Researcher: How does a binder grip a mostly helical surface where positive and negative side chains are mixed with hydrophobic ones? That is the problem posed by this DUF86 domain-containing protein from Methanospirillum, and the binder is a nanobody.

The target sequence is: MKDDRVFIRHILDEVAFIIKEGKGLNYEDLVSNETLKRAVIRSLEIIGEATKNLSEDFRKKHPDIEWRELAGLRDKLIHHYFGINWKRVWDVIKNLIPEIEDKLRKISEE

The starting nanobody is: EVQLVESGGGLVQAGGSLRLSCVASGIDVSKSWLAWYRQPPGNERDWVATIDGDFILYADSVKGRFTVSRDNAKNTLYLQMNSLEPEDTATYYCWDVDNEIWGQGTLVTVSS

In silico complex, binder last:
């Protein structure tokens, strides 16, 4: 439980980064920018790992966030043999990530 | 060739329910990253939900009211819409993320 707040801060930092970098971005802007591509993937990995480290009790207290899906992001987006599916990454960064930012900020302020 | 065909739209009163269908051909719904979007009259398409297997994500505006499911035998994606509000009025589209294919849409009108 004490460590849960640290992991929430890590998740929120990465969520905020993705939202900031995604403002005004179209798909072609993402896939043509090698630095941004690597940064986004690293951010999604950090989100997933930090989510896995949250306590079960903490996750149950906040059922409005899709914790299981967040924890599994890397495995859904990065195929061991085929690499990264950038269309799926795009769907996640444009749709999922913005939906959870406000919820994470409220949690971090509790 | 990938094709998505939505159906099940119609007129319903606020508080009512509808189930939309998206019948797919050329892909296997059980192995596909699919989404529902909606376009309110005179507005841009808004994301509603994404599904890949048991990995399901909802926009906050529909969470708790809408449910995505699949019938793999019929190769069909469903959107169960409950507690409908006039703000849910839109044309609803099925979207295949990997192939970038839209269906033609089905209109849902929610009256007060």
């Amino acid at each position: 439980m004490k460590d849960d707040r640290v992991f929430i801060r890590h998740i929120l930092d990465e969520v905020a980064f993705i939202i900031k970098e995604g403002k005004g971005l179209n798909y072609e802007d993402l896939v043509s920018n090698e630095t941004l591509k690597r940064a986004v993937i690293r951010s999604l990995e950090i989100i997933g790992e930090a989510t896995k480290n949250l306590s079960e009790d903490f996750r149950k207290k906040h059922p409005d966030i899709e914790w299981r899906e967040l924890a599994g992001l890397r495995d859904k987006l990065i195929h061991h043999y085929f690499g990264i599916n950038w269309k799926r990454v795009w769907d996640v960064i444009k749709n999922l990530i913005p939906e959870i930012e406000d919820k994470l900020r409220k949690i971090s302020e509790e | 060739e990938v094709q998505l065909v939505e159906s099940g739209g119609g007129l319903v009163q606020a508080g009512g329910s509808l189930r939309l269908s998206c019948v797919a051909s050329g892909i296997d719904v059980s192995k596909s990253w699919l989404a529902w979007y909606r376009q309110p009259p005179g507005n841009e398409r808004d994301w509603v939900a994404t599904i890949d297997g048991d990995f399901i994500l909802y926009a906050d505006s529909v969470k708790g009211r809408f449910t995505v499911s699949r019938d793999n035998a019929k190769n069909t994606l469903y959107l169960q819409m409950n507690s409908l509000e006039p703000e849910d009025t839109a044309t609803y589209y099925c979207w295949d993320v990997d192939n970038e294919i839209w269906g033609q849409g089905t209109l849902v009108t929610v009256s007060s």

Modeller: It has to pair the charges while covering the hydrocarbon between them, including the long stems of lysine and arginine. All the structures and binding effects here are computed estimates that await experimental confirmation. Numbering runs sequentially along each chain, with no antibody scheme.

Researcher: Tell me if Asp54Thr, in the binder's CDR2, compromises binding.

Modeller: Yes, predicted binding is weaker. Asp54 forms a salt bridge and a backbone hydrogen bond with the target's Arg68, whereas threonine keeps no steady contact. A short, neutral side chain probably cannot hold the loop against that arginine.

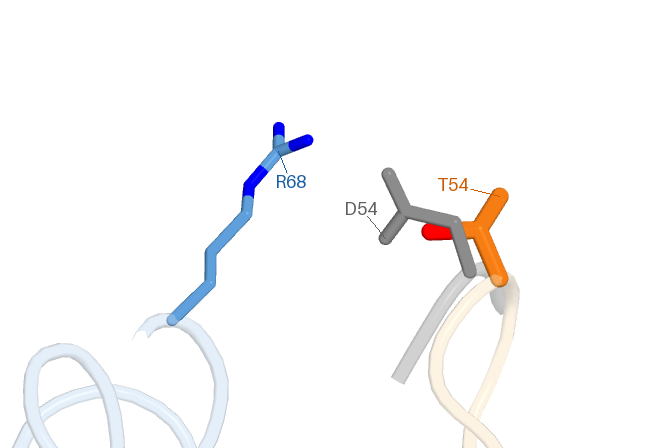
Asp54Thr beside the target's Arg68, with the old side chain gray, the new one orange and target residues blue. In every panel, a dashed line is a polar contact in that particular model; the text counts only contacts that most of the models share.

Researcher: Could Glu100Gly, in CDR3, weaken the interaction?

Modeller: Yes, it likely weakens it a great deal. Glu100 rests against the target's Lys87, and with glycine the complex cannot be modelled reliably. Losing the side chain may both uncover the lysine and loosen the loop.

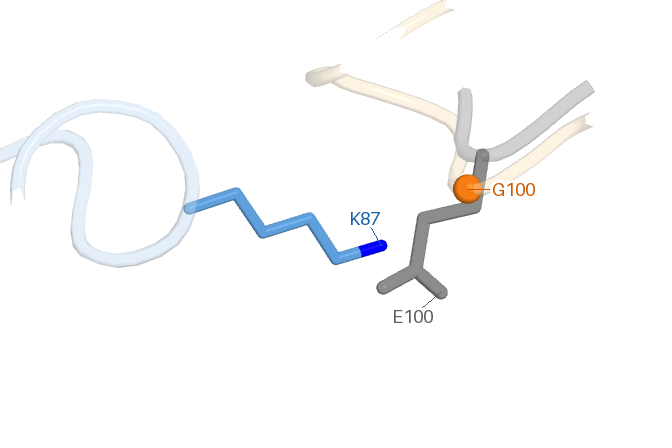
Asp-free glycine and the original glutamate of Glu100Gly, shown with the target's Lys87.

Researcher: My colleague thinks the CDR2 variant Asp52Glu binds more poorly than the working design. Is that true?

Modeller: No, predicted binding is comparable. Either acid forms a salt bridge with the target's Lys76, whose flexible side chain can presumably accommodate the extra methylene. With nothing gained, Asp52 stays.

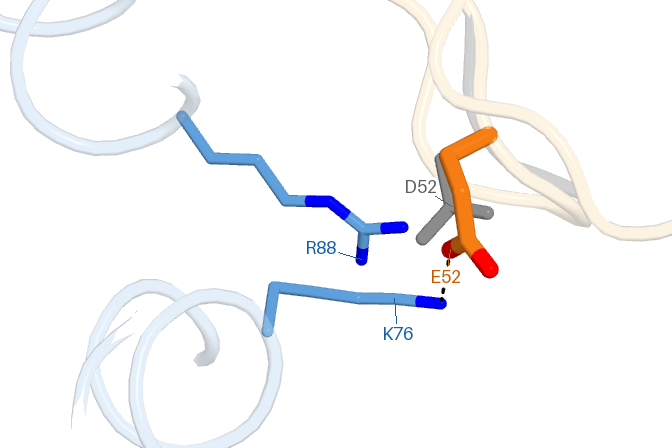
Asp52Glu with the target's Lys76 and Arg88.

Researcher: Is the effect of Trp33Ile, in CDR1, positive, negative or null?

Modeller: Strongly negative, by prediction. Trp33 lies against the target's Lys76, Leu77, Arg88 and Val92 and hydrogen-bonds to its Asp91. The isoleucine variant has no dependable binding arrangement. Isoleucine is hydrophobic too, but lacks the broad face and ring NH that seem to suit this partly polar patch.

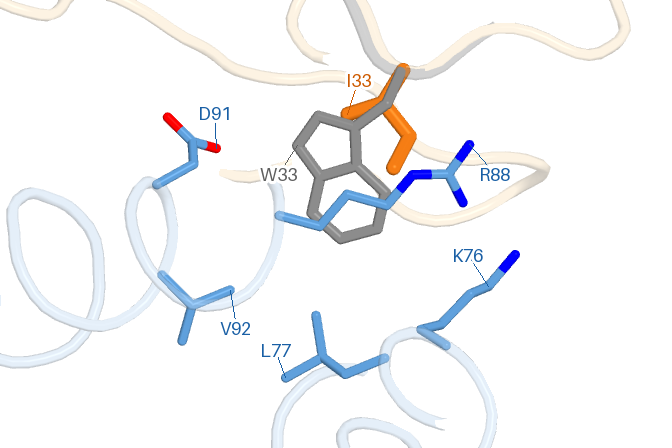
Trp33Ile laid onto the earlier design's pose, with the target's Lys76, Leu77, Arg88, Asp91 and Val92.

Researcher: Should I prioritize Leu57Ile, in CDR2, when choosing binders to make?

Modeller: Yes, predicted binding rises, and this becomes the working design. Both isomers touch the target's Glu66, Glu69 and Leu96, and the binder's Asp54 even loses its salt bridge to Arg68, so the contacts do not explain the gain. Branching nearer the backbone might steady the strand.

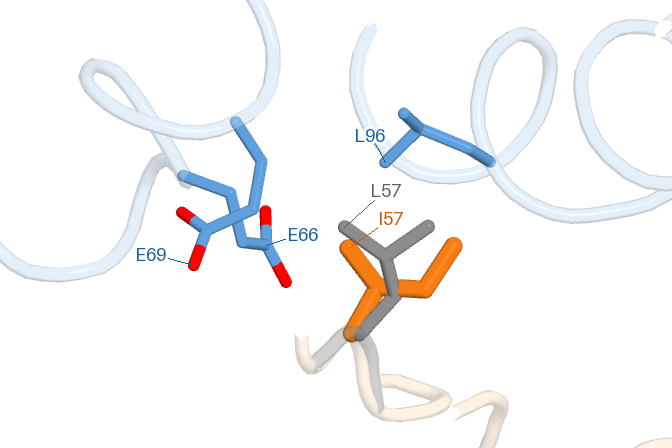
Leu57Ile with the target's Glu66, Glu69 and Leu96.

Researcher: If the binder also carried Thr50Ser, in CDR2, would binding get stronger?

Modeller: Yes, it is expected to, and the swap is kept. Serine preserves threonine's hydrogen bond to the target's Asp91. Elsewhere, the binder's Asp52 gains a salt bridge to Arg88 and its Asp54 recovers the one to Arg68, although Ile57 slips off the target's Glu66. Removing a methyl group may let the loop settle more comfortably.

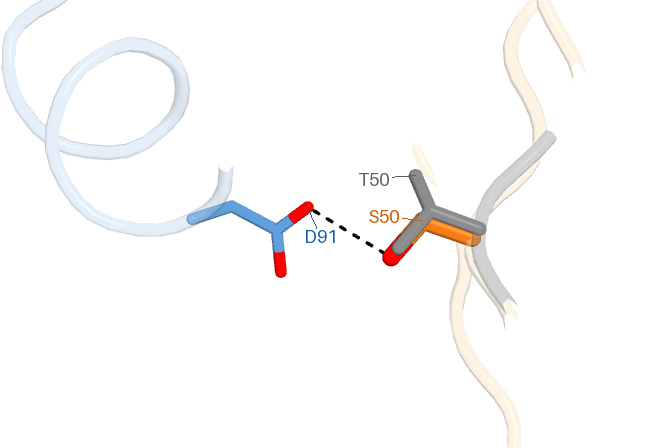
Thr50Ser beside the target's Asp91.

Researcher: Tell me whether Ala59Phe, at the end of CDR2, compromises binding.

Modeller: Yes, severely, in the prediction. Alanine only grazes the target's Glu99, and with phenylalanine no trustworthy complex emerges. A light contact need not mean spare room, and the ring may crowd the interface or the binder itself.

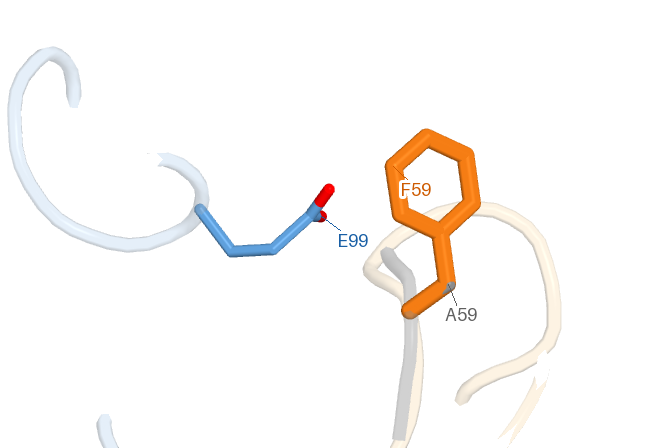
Ala59Phe laid onto the earlier design's pose, with the target's Glu99.

Researcher: Could Phe55Trp, in CDR2, weaken the interaction?

Modeller: Unlikely; it should strengthen it, so it joins the working design. Phenylalanine touches the target's Glu69, Leu73 and Lys76. Tryptophan trades Leu73 for Val92 and adds a hydrogen bond to the backbone of Glu69, while the binder's Tyr58 gains a backbone hydrogen bond with the target's Glu66. The larger ring, with its NH donor, appears to serve both the greasy and polar parts of this spot.

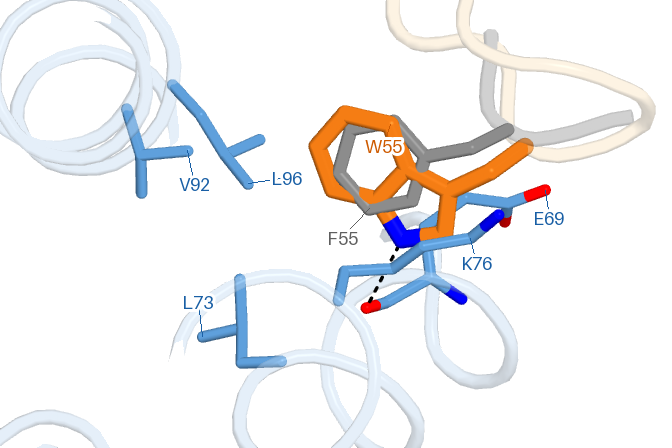
Phe55Trp with the target's Glu69, Leu73, Lys76, Val92 and Leu96.

Researcher: Is my colleague right that Asp52Gln binds more poorly than the working design?

Modeller: Yes, far more poorly, as modelled. Glutamine still touches and hydrogen-bonds to the target's Lys76, but the salt bridge is gone. The binder's Asp54 ends up near the like-charged Glu69, and hydrogen bonds from its Tyr37 to Asn95, Asp54 to Arg68 and Trp55 to Glu69 disappear, despite some new contacts. Since the similarly sized glutamate is tolerated in an earlier design, charge is probably what matters.

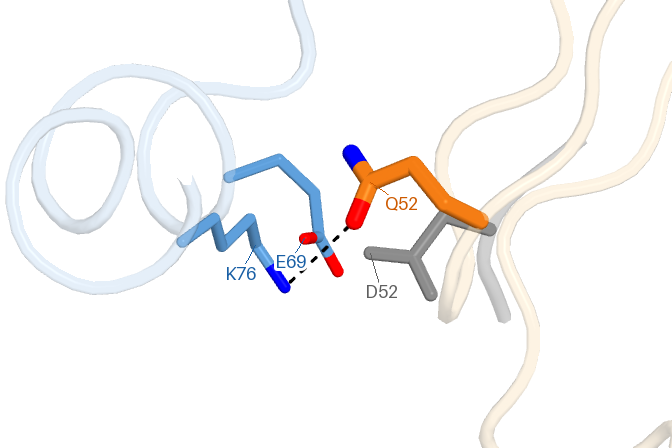
Asp52Gln with the old binder laid onto the new pose, showing the target's Glu69 and Lys76.

Researcher: What about Trp33Phe: is its effect on affinity positive, negative or null?

Modeller: The computed effect is very negative. Trp33 here covers the target's Leu77, Arg88 and Val92 and bonds to Asp91, while the phenylalanine variant cannot be placed with any certainty. Aromatic character alone seems insufficient. Like isoleucine, phenylalanine is both smaller and unable to donate that hydrogen bond, so the two causes cannot be separated.

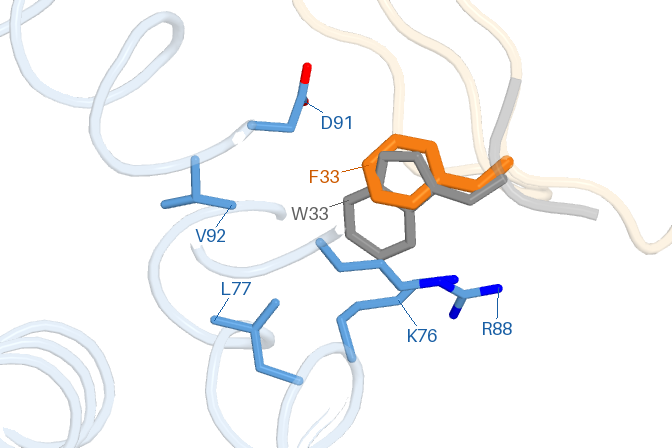
Trp33Phe with the target's Lys76, Leu77, Arg88, Asp91 and Val92.

Researcher: Does Ala59Leu deserve priority?

Modeller: No, predicted binding falls steeply. The nanobody docks differently, and leucine has no lasting target contact to replace alanine's brush with Glu99. Together with phenylalanine, this suggests that the original arrangement needs a small residue here.

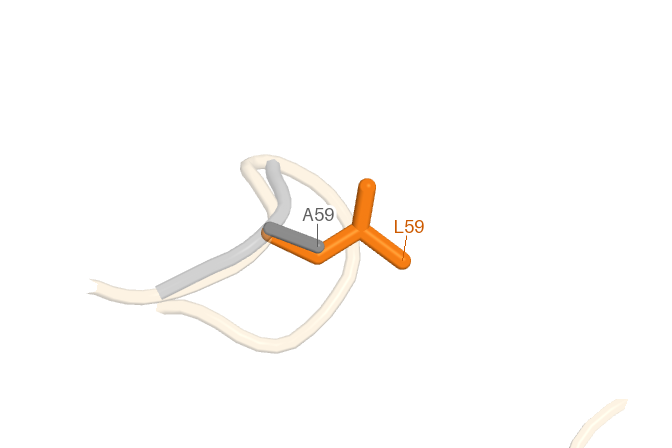
Ala59Leu with the old binder laid onto the new pose, where no target residue is close enough to be drawn.

Researcher: With Trp55Leu, would binding get stronger?

Modeller: No, it is expected to weaken sharply instead, and the binder's placement becomes uncertain. Tryptophan spans the target's Glu69, Lys76 and Val92. Leucine probably cannot cover that distance, and its side chain offers no hydrogen bond to the Glu69 backbone.

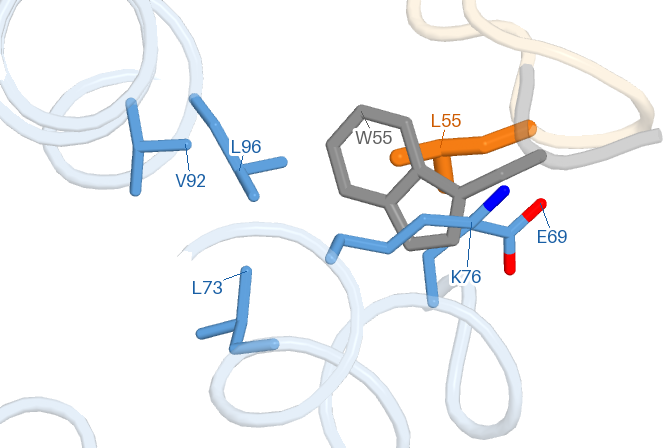
Trp55Leu with the target's Glu69, Leu73, Lys76, Val92 and Leu96.

Researcher: Tell me if Ser50Phe compromises binding.

Modeller: Yes, the predicted loss is large, with no convincing bound arrangement. Phenylalanine removes the hydroxyl that bonds to the target's Asp91 and puts a bulky ring by that acid. The order of serine, then threonine, then phenylalanine is consistent with a cramped, polar spot.

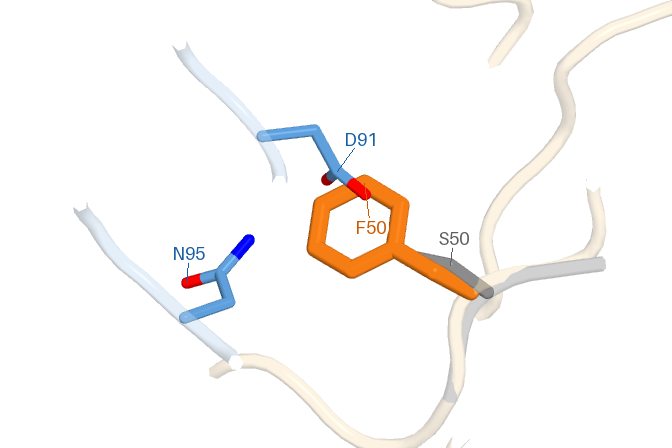
Ser50Phe laid onto the earlier design's pose, with the target's Asp91 and Asn95.

Researcher: Might Asp54Met weaken the interaction?

Modeller: Yes, it likely weakens it greatly. Both links to the target's Arg68 vanish, methionine finds no stable partner, and the binder's Tyr58 loses its bond to Glu66. Neither a short polar replacement nor a long hydrophobic one holds the arginine, which points to a need for the carboxylate.

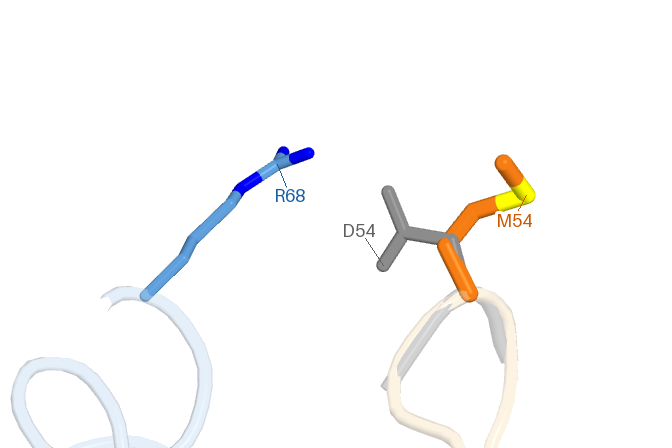
Asp54Met beside the target's Arg68.

Researcher: My colleague expects Ile57Ser to bind more poorly than the working design. What is your opinion?

Modeller: The prediction agrees, by a wide margin. Isoleucine nestles against the target's Glu69 and Leu96, while the serine variant has no well-defined docking position. Leucine and isoleucine both support the complex, so hydrophobic bulk is probably what serine lacks.

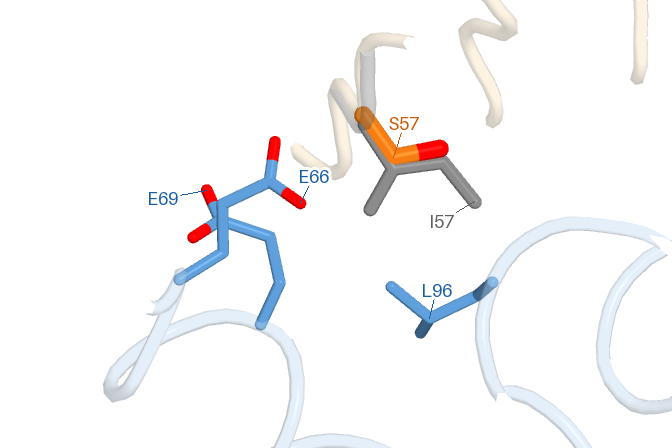
Ile57Ser laid onto the earlier design's pose, with the target's Glu66, Glu69 and Leu96.

Researcher: Is Trp55Tyr positive, negative or null for affinity?

Modeller: Markedly negative, as computed. Tyrosine still meets the target's Glu69 and Lys76, but loses Val92 and the hydrogen bond to the Glu69 backbone. The binder's Tyr58 also releases Glu66, and a new contact between its Trp33 and Asp91 does not compensate. Tyrosine's hydroxyl is apparently in the wrong place to stand in for the indole NH.

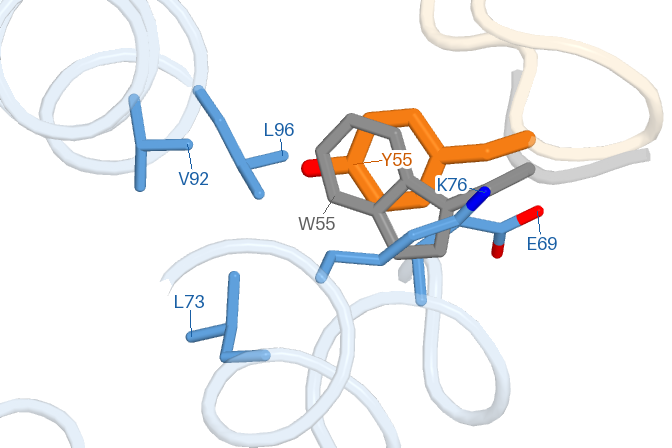
Trp55Tyr with the target's Glu69, Leu73, Lys76, Val92 and Leu96.

Researcher: Should I put Trp55Lys high on my list?

Modeller: No, predicted binding drops heavily, and no reliable complex is found. Lysine might pair with the target's Glu69, but it would also sit near Lys76. A thin, charged chain is probably a poor substitute for a flat ring covering those residues and Val92.

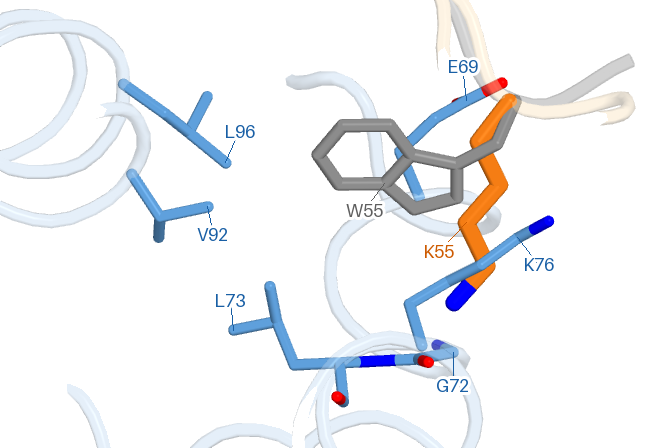
Trp55Lys laid onto the earlier design's pose, with the target's Glu69, Gly72, Leu73, Lys76, Val92 and Leu96.

Researcher: Which design comes out best overall?

Modeller: The one carrying Thr50Ser/Phe55Trp/Leu57Ile. It is predicted to bind far better than the start, with a confidently modelled interface.

Its sequence is: EVQLVESGGGLVQAGGSLRLSCVASGIDVSKSWLAWYRQPPGNERDWVASIDGDWIIYADSVKGRFTVSRDNAKNTLYLQMNSLEPEDTATYYCWDVDNEIWGQGTLVTVSS

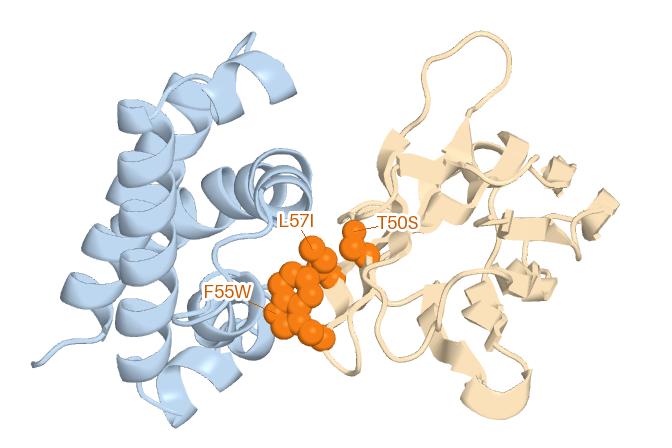
The whole final complex, with the target pale blue, the binder pale orange and the side chains that differ from the start as orange spheres.

Researcher: So what does this target want from a binder?

Modeller: The predictions favor tryptophan at binder positions 33 and 55, each covering hydrophobic surface around the target's Val92 while hydrogen-bonding, to Asp91 and the Glu69 backbone respectively. Position 57 prefers a branched hydrophobe against Leu96, with isoleucine ahead of leucine, and position 50 a small hydroxyl for Asp91, with serine ahead of threonine.

Around these, they favor acids facing the target's basic residues: aspartate or glutamate at 52 for Lys76, aspartate at 54 for Arg68, and Glu100, which forms a salt bridge with Lys87 in the final model. The binder's Tyr37, Trp47, Asp60, Lys63, Val97 and Asp98 also make contacts, but no swap tests them. The predictions argue against neutralizing the tested acids, replacing either favored tryptophan with something smaller, putting a small polar residue at 57, or adding bulk at 50 or 59.